# Substitutions in a nanobody modelled against a molybdopterin synthase sulfur carrier subunit

The target was the molybdopterin synthase sulfur carrier subunit from Planctomycetota: MQVKVLLFAAAKEAAGCDSISVEVPDDASAGEVADALAGVLPSIVDLMPSCRLAIDNEYVGRDTIVSAGHEIALIPPVSGG

The starting nanobody, numbered sequentially along its chain, was: QVQLVESGGGSAQPGGSLRLSCAVSGSLSDIYLMGWFRQAPGKQRELVARIDSGGVVINYADSVKGRFTISRDNGWNTVYLQSNSLKPEDSAVYYCNVYDYDPAELLIRTYWGQGTQVTVSS

Computed backbone of the complex, before any changes:
């Protein structure tokens, strides 16, 4: 399945785009999606440990299972929430 | 076109070692991430270790830190997982994985091997 990661603030600037889609297995966690992104985009790898993940405007843990059509927001600490 | 073939699985005693290998064929972009996941029966697949296209180790699962080492050869054709001090809880099917980033499509493509069984018993 594909899951879209929305990029904000410092993460958007570091990646050079507003969003990136990630192909993941059907039972992937939000953490797996974030790790795939950080691994292939070295410009955001230093930011990733400080970022929070959100789905539907609620912060989620890395173990949260994502579904097709979910959009995961990657929220760096400088945004203030 | 991109294919992953794992080898090196098998049985080990507690405290033993196994070296897993993943041969990668086909064309990857300039930006990719290689790694190992594992899945025990009835459990969720978990990340074990990852290494980037520059040869930099990204992370290890807490459960394997200090015991497992991810590496790759100079030709970037093979990624290894050296698994030392094995425990029964390390028993799982181990999967080689590649994330391959296509910046023109803003898409990370995913490739998986078929898996290799690791069994640690006393």
């Amino acid at each position: 399945m594909q899951v879209k990661v929305l990029l904000f603030a410092a993460a958007k600037e570091a990646a050079g785009c507003d969003s990136i889609s990630v192909e993941v297995p059907d039972d992937a966690s939000a953490g797996e999606v974030a790790d795939a992104l950080a691994g292939v985009l070295p410009s955001i790898v230093d930011l990733m440990p400080s970022c929070r993940l959100a789905i539907d405007n609620e912060y989620v843990g890395r173990d949260t299972i994502v579904s097709a059509g979910h959009e995961i927001a990657l929220i760096p600490p400088v945004s203030g929430g | 076109q991109v294919q992953l073939v794992e080898s090196g699985g098998g049985s080990a005693q507690p405290g033993g070692s196994l070296r897993l290998s993943c041969a990668v064929s086909g064309s990857l972009s300039d930006i990719y991430l290689m790694g190992w996941f594992r899945q025990a029966p009835g459990k969720q697949r978990e990340l074990v270790a990852r290494i980037d296209s520059g040869g930099v180790v990204i992370n290890y699962a807490d459960s394997v830190k200090g015991r497992f080492t991810i590496s790759r050869d100079n030709g970037w054709n093979t990624v290894y997982l050296q698994s030392n001090s094995l425990k029964p809880e390390d028993s799982a099917v181990y999967y080689c994985n590649v994330y391959d980033y296509d910046p023109a499509e803003l898409l990370i493509r995913t490739y998986w091997g078929q898996g290799t069984q690791v069994t640690v018993s006393s």

All structures and binding effects described here were predicted by computation, and none is an experimental observation.

1. The first candidate carried p.Ile31Ser + p.Leu106Pro. In the nanobody's CDR1, Ile31 had rested on target Val40; in CDR3, Leu106 had touched target Cys17 and hydrogen-bonded to Ser21, backbone to backbone. Predicted binding was far weaker than for the starting design, which remained the current lead. No reliable complex emerged, so neither substitution could be singled out.

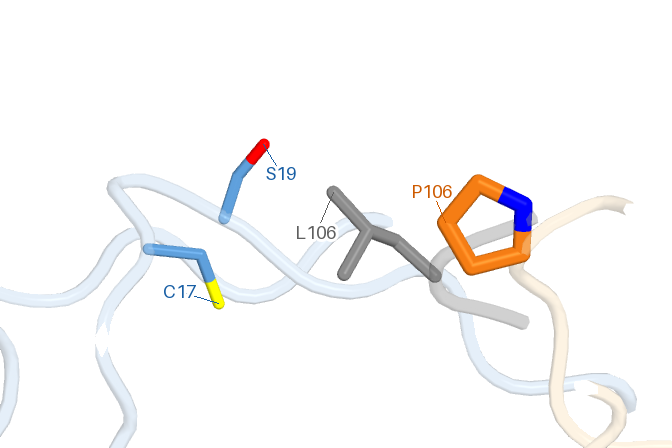
Nanobody p.Leu106Pro overlaid on the lead's pose near Cys17 and Ser19, with the old side chain gray, the new one orange and target residues blue. Throughout, dashed lines are the polar contacts of just the one model drawn; the description keeps to bonds found in a majority of the models.

2. In p.Leu107Tyr + p.Thr110Pro, CDR3 exchanged a leucine lying against target Gln2 and Ser21 and a threonine hydrogen-bonded to the backbone of target Glu23. The modelled interface deteriorated sharply, leaving no dependable pose. Proline cannot donate a hydrogen bond, which may have mattered, although the bulkier tyrosine could also have contributed.

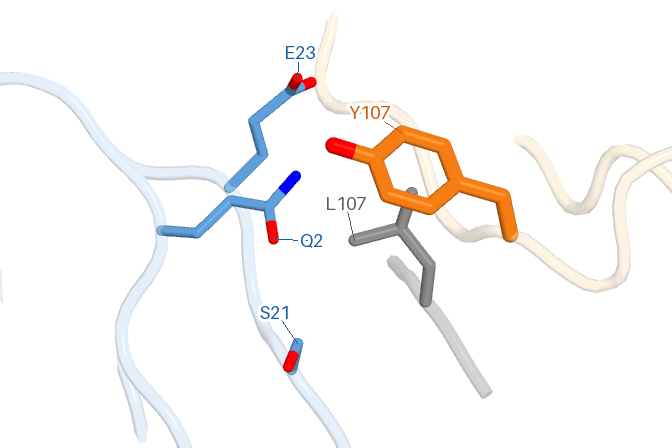
p.Leu107Tyr overlaid near target Gln2, Ser21 and Glu23.

3. The pair p.Leu106Ile + p.Thr110Lys altered the residues contacting target Cys17 and Ser21, and Glu23, respectively. The predicted effect was strongly negative. Without a credible pose the cause stayed unclear, but a positive charge near the acidic Glu23 was evidently insufficient.

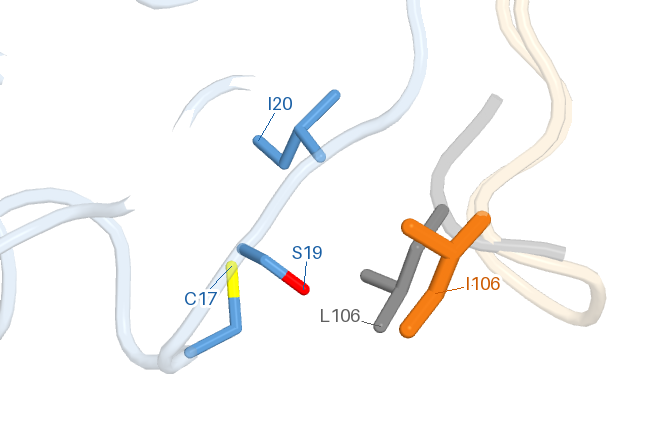
p.Leu106Ile overlaid near target Cys17, Ser19 and Ile20.

4. Next came p.Leu107Arg + p.Arg109Gln. Leu107 had covered target Gln2 and Ser21, while Arg109 had only grazed Glu23. Predicted binding was much weaker, and the nanobody could not be placed reliably. Position 107, with more contact to lose, was the likelier cause, though it was not tested alone.

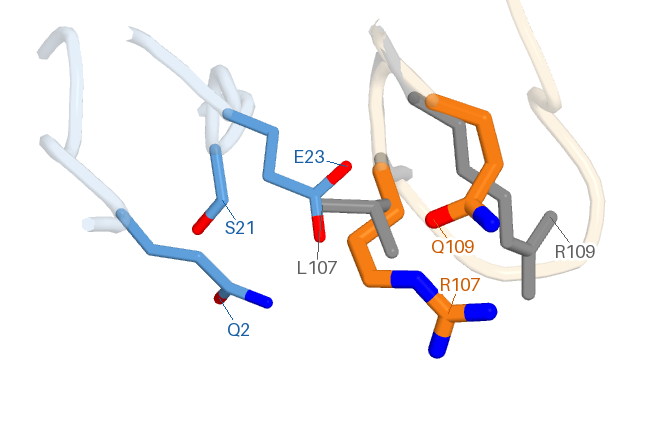
p.Leu107Arg + p.Arg109Gln overlaid near target Gln2, Ser21 and Glu23.

5. With p.Ile31Thr + p.Leu106Pro, the side chains touching target Val40 and Cys17 were again replaced together. The modelled interface deteriorated severely, with no settled arrangement. Threonine keeps isoleucine's branching, yet fared no better than serine in this pairing.

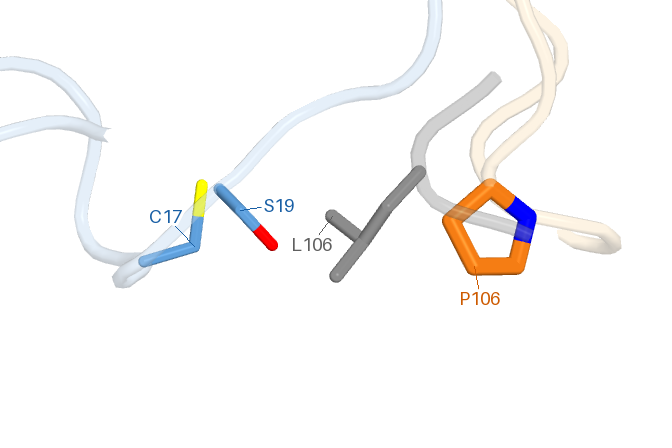
p.Leu106Pro overlaid near target Cys17 and Ser19.

6. The substitutions p.Tyr99Asp + p.Leu107His affected a CDR3 tyrosine resting on Ala36 of the target helix and the leucine over target Gln2 and Ser21. A large negative effect was predicted, and the pose became uncertain. Aspartate may have been repelled by the helix's acidic Glu32 and Asp35, but the histidine's share was unknown.

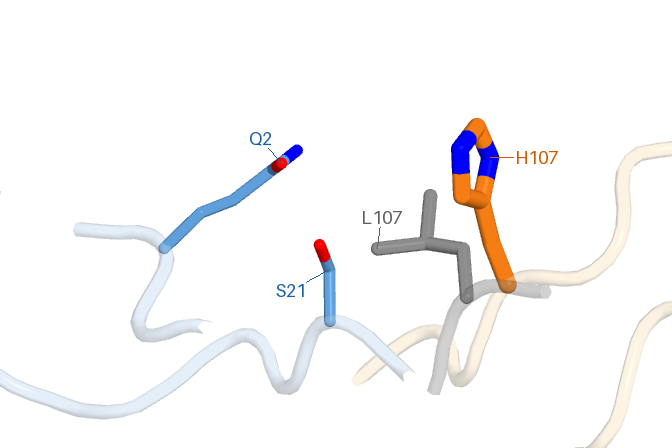
p.Leu107His overlaid near target Gln2 and Ser21.

7. Candidate p.Tyr99Trp + p.Leu106Asp changed the contact with target Ala36 and the residue meeting target Cys17 and Ser21. Predicted binding was far weaker, with no trustworthy complex. Crowding by tryptophan and the cost of shielding aspartate from water were both plausible explanations.

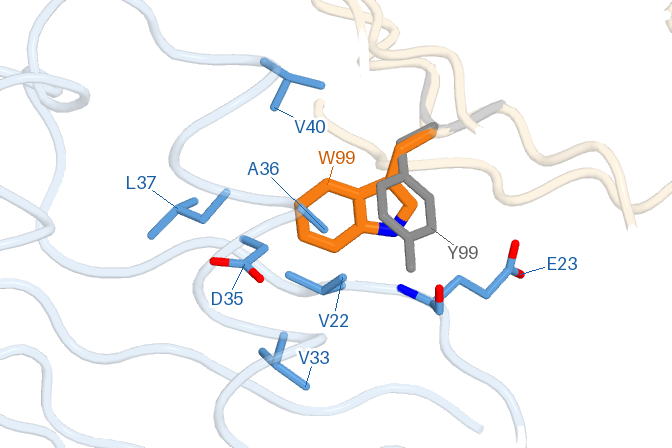
p.Tyr99Trp overlaid near target Val22, Asp35, Ala36, Leu37 and Val40.

8. In p.Leu106Pro + p.Thr110Leu, the residue contacting target Cys17 and Ser21 changed alongside the threonine bonded to target Glu23. The modelled interface improved, and this candidate became the current lead. Pro106 lay against target Ile20 and kept the backbone bond to Ser21. Leu110 hydrogen-bonded to Glu23 through its own backbone and made contact with Glu23, Val24 and Pro25. This added nonpolar contact probably helped, given that Pro106 had fared poorly with other partners, but neither substitution was isolated.

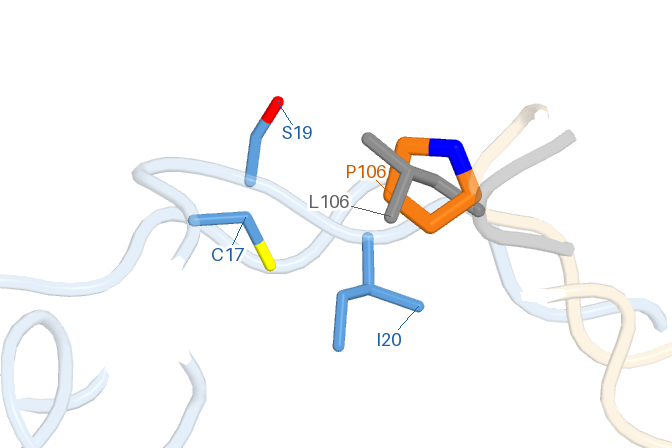
p.Leu106Pro beside target Cys17, Ser19 and Ile20.

9. The new lead received p.Leu107Pro + p.Ile108Thr. Leu107 had touched target Gln2 and Ser21; Ile108 had sat among target Ile20, Val22, Leu37 and Val40, pairing its backbone with Ser21 and Glu23. The predicted effect was strongly negative, and no convincing pose remained. Threonine probably suited this hydrophobic groove between strand and helix poorly, while proline may have distorted the paired backbone.

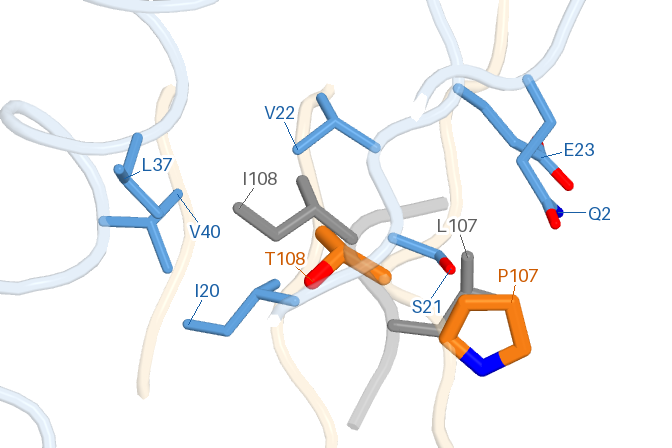
p.Leu107Pro + p.Ile108Thr overlaid near target Gln2, Ile20, Ser21, Val22 and Leu37.

10. The combination p.Tyr99Glu + p.Ile108Thr replaced the groove isoleucine and a tyrosine that, in the current lead, touched target Ala36 and hydrogen-bonded to Glu32. Predicted binding was much weaker, with no reliable placement. Like charges near Glu32 may have compounded the loss of hydrophobic contact.

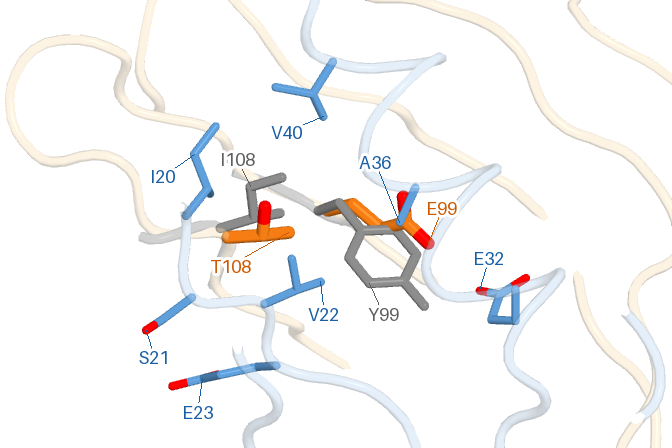
p.Tyr99Glu + p.Ile108Thr overlaid near target Ile20, Val22, Glu32 and Ala36.

11. Both isoleucines touching target Val40 were exchanged in p.Ile31Trp + p.Ile108Glu. The modelled interface deteriorated drastically and lacked a dependable pose. A carboxylate in the nonpolar groove would be costly, although tryptophan's bulk could not be excluded as a cause.

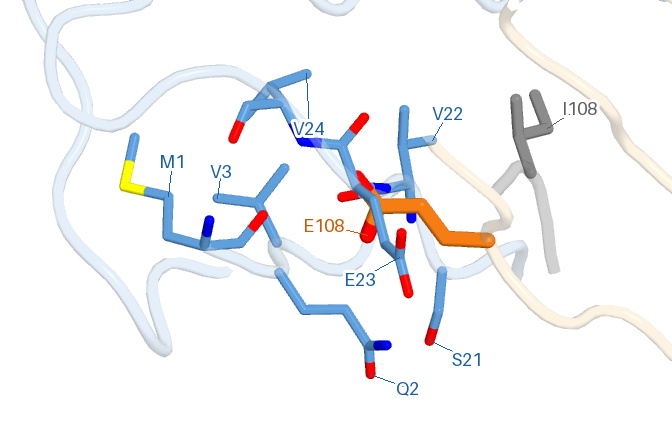
p.Ile108Glu overlaid near target Gln2, Ser21, Val22 and Glu23.

12. In p.Tyr99Asn + p.Leu110Arg, polar side chains replaced the ring against target Glu32 and Ala36 and the leucine along target Glu23 to Pro25. The predicted effect was heavily negative, leaving the pose unresolved. Loss of nonpolar packing at either site could have been responsible; like lysine earlier, arginine at 110 appeared unable to compensate with charge.

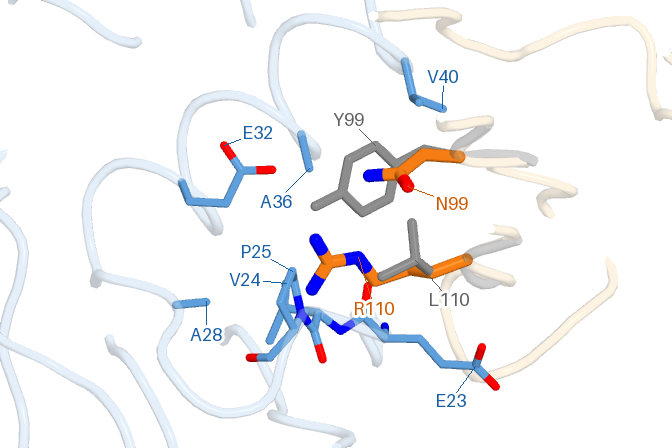
p.Tyr99Asn + p.Leu110Arg overlaid near target Glu23, Val24, Pro25, Glu32 and Ala36.

13. Candidate p.Ile31Val + p.Tyr101Phe trimmed the contact with target Val40 and a CDR3 ring lying on target Ile20, Val40 and Leu41. Predicted binding was essentially unchanged, and the current lead was retained. Both new residues kept their predecessors' contacts, suggesting that the tyrosine hydroxyl contributed little on this hydrophobic patch.

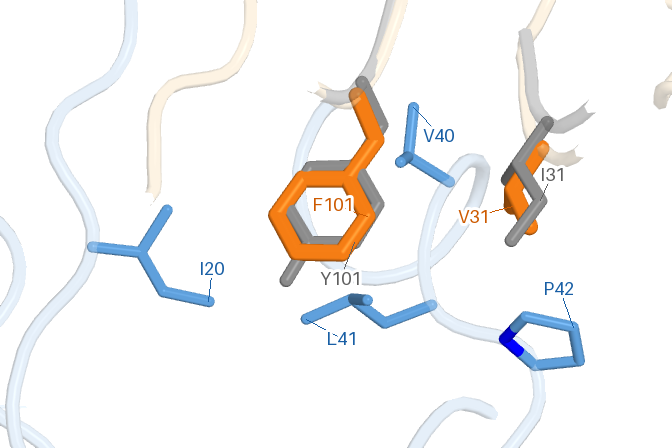
p.Ile31Val + p.Tyr101Phe beside target Ile20, Val40 and Leu41.

14. The pair p.Arg50Lys + p.Tyr99His altered two partners of target Glu32: a salt-bridging CDR2 arginine and the hydrogen-bonding tyrosine, which also touched Ala36. The predicted effect was about neutral, so neither was carried forward. Lys50 made no lasting contact, and His99 kept only Ala36. Nanobody Ile31, Leu33 and Tyr101 also lost contacts, but nanobody Tyr32 gained a hydrogen bond to the target's Ala36 backbone and settled against Gly39 and Val40, possibly offsetting the losses.

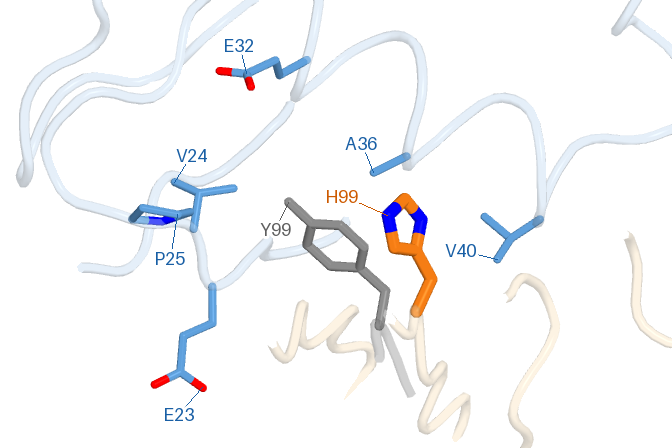
p.Tyr99His near target Glu32, Ala36 and Val40.

15. With p.Tyr101Val + p.Ile108Thr, two residues sharing target Ile20 and Val40 became smaller. Predicted binding was far weaker, and no pose could be trusted. Together they probably left the hydrophobic surface poorly covered.

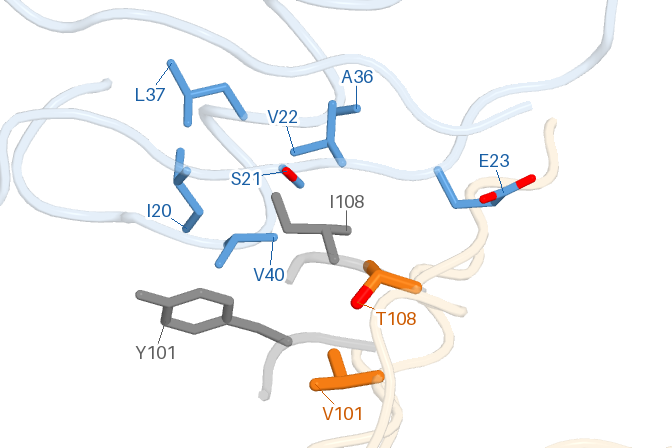
p.Tyr101Val + p.Ile108Thr near target Ile20, Val22, Leu37 and Val40.

16. In CDR1, p.Ile31Gln + p.Leu33Lys replaced the side chains on target Val40 and Gly39. The modelled interface deteriorated, though less drastically. Gln31 made no persistent contact, and Lys33 only brushed Gly39 and Val40. Nanobody Tyr99 gained contact with those two residues and Leu107 with target Val22, but Leu110 lost its hold on Glu23 and Pro25. The long polar side chains may have shifted the whole pose.

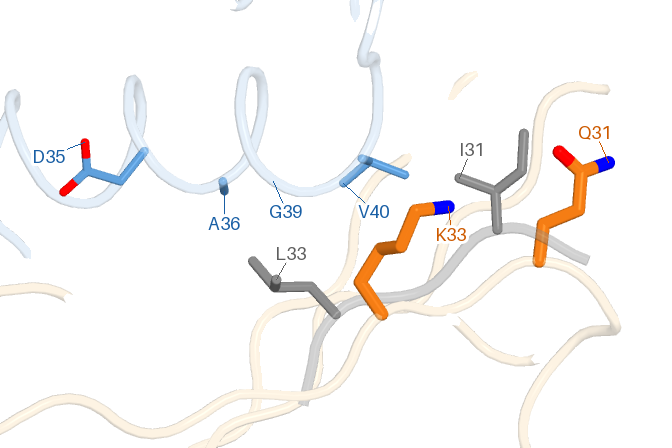
p.Ile31Gln + p.Leu33Lys near target Asp35, Ala36, Gly39 and Val40.

17. Candidate p.Leu33Pro + p.Ile108Thr changed the contact with target Gly39 and the isoleucine in the groove. A large negative effect was predicted, without a credible complex. Thr108 had now accompanied severe losses with four different partners, making it the likely common cause, although it never appeared alone.

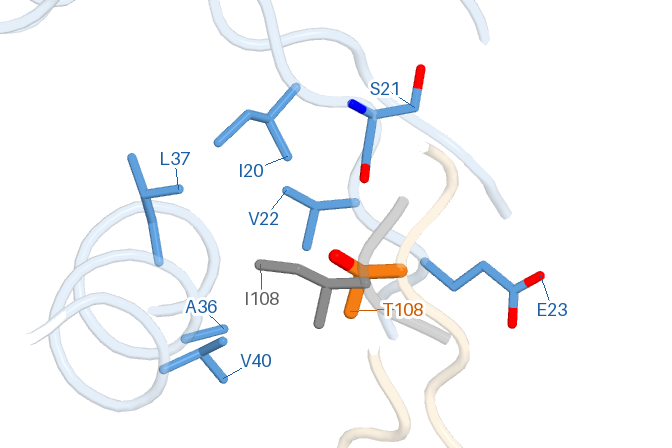
p.Ile108Thr overlaid near target Ile20, Val22, Leu37 and Val40.

18. The substitutions p.Leu33Tyr + p.Arg109Lys involved residues resting on target Gly39 and Glu23, respectively. Predicted binding hardly changed, and the current lead stood. Tyr33 reached Ala36 as well as Gly39, and Lys109 stayed against Glu23. Glycine's lack of a side chain probably left room for the ring, while lysine preserved the positive charge.

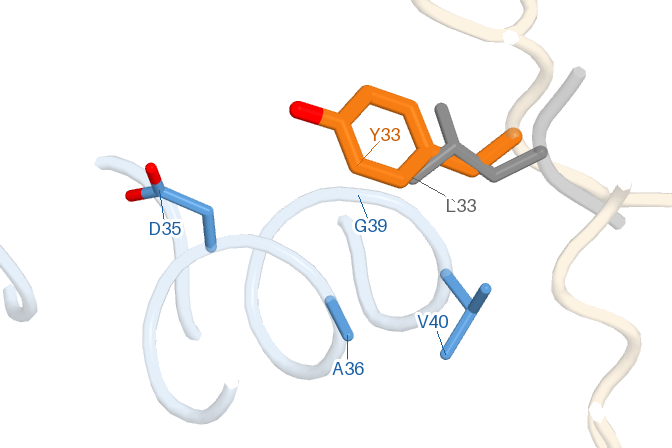
p.Leu33Tyr beside target Asp35, Ala36, Gly39 and Val40.

19. In p.Leu28Ile + p.Ile31Ser, CDR1 changed at a leucine with no sustained target contact and at the isoleucine on target Val40. Predicted binding was stronger, and the candidate became the current lead. Ile28 likewise made no sustained contact and Ser31 only grazed Val40, so the contacts did not explain the gain. Ser31 and Pro106, unfavorable together in the first candidate, were accommodated here alongside Ile28 and Leu110.

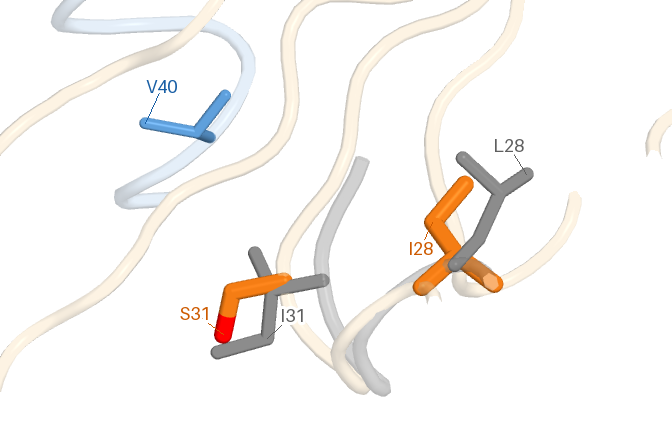
p.Leu28Ile + p.Ile31Ser near target Val40.

The best design overall carried p.Leu28Ile + p.Ile31Ser + p.Leu106Pro + p.Thr110Leu. Its predicted binding was far stronger than that of the starting nanobody, although confidence in the modelled interface was only moderate.

Its sequence was: QVQLVESGGGSAQPGGSLRLSCAVSGSISDSYLMGWFRQAPGKQRELVARIDSGGVVINYADSVKGRFTISRDNGWNTVYLQSNSLKPEDSAVYYCNVYDYDPAEPLIRLYWGQGTQVTVSS

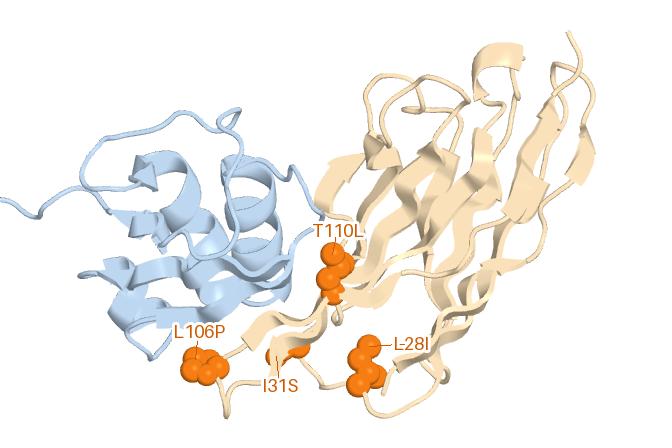
The final complex, with the target pale blue, the nanobody pale orange and side chains differing from the start shown as orange spheres.

The predictions favored a CDR3 that paired its backbone with the target strand at Ser21 and Glu23 and presented hydrophobic side chains along it. Nanobody Ile108 filled the groove formed by target Ile20, Val22, Leu37 and Val40, and an aromatic residue at 101, either tyrosine or phenylalanine, covered Ile20, Val40 and Leu41. Pro106 with Leu110 extended the contact from target Ile20 to Pro25, while Leu107 lay over Gln2 and Ser21. On the helix, nanobody Tyr99 met Ala36 and Glu32, and Arg50 formed salt bridges with Glu32 and Asp35, although histidine and lysine were jointly tolerated there. Position 33 accepted leucine or tyrosine, 109 arginine or lysine, and 31 did not always need a hydrophobic side chain.

The predictions disfavored candidates with polar or charged residues at 108, acidic residues at 99, basic residues or proline at 110, long polar residues at both 31 and 33, or any tested replacement of Leu107. Because substitutions always came in pairs, these preferences were inferences, and the behavior of Pro106 and Ser31 showed how much they could depend on the rest of the nanobody.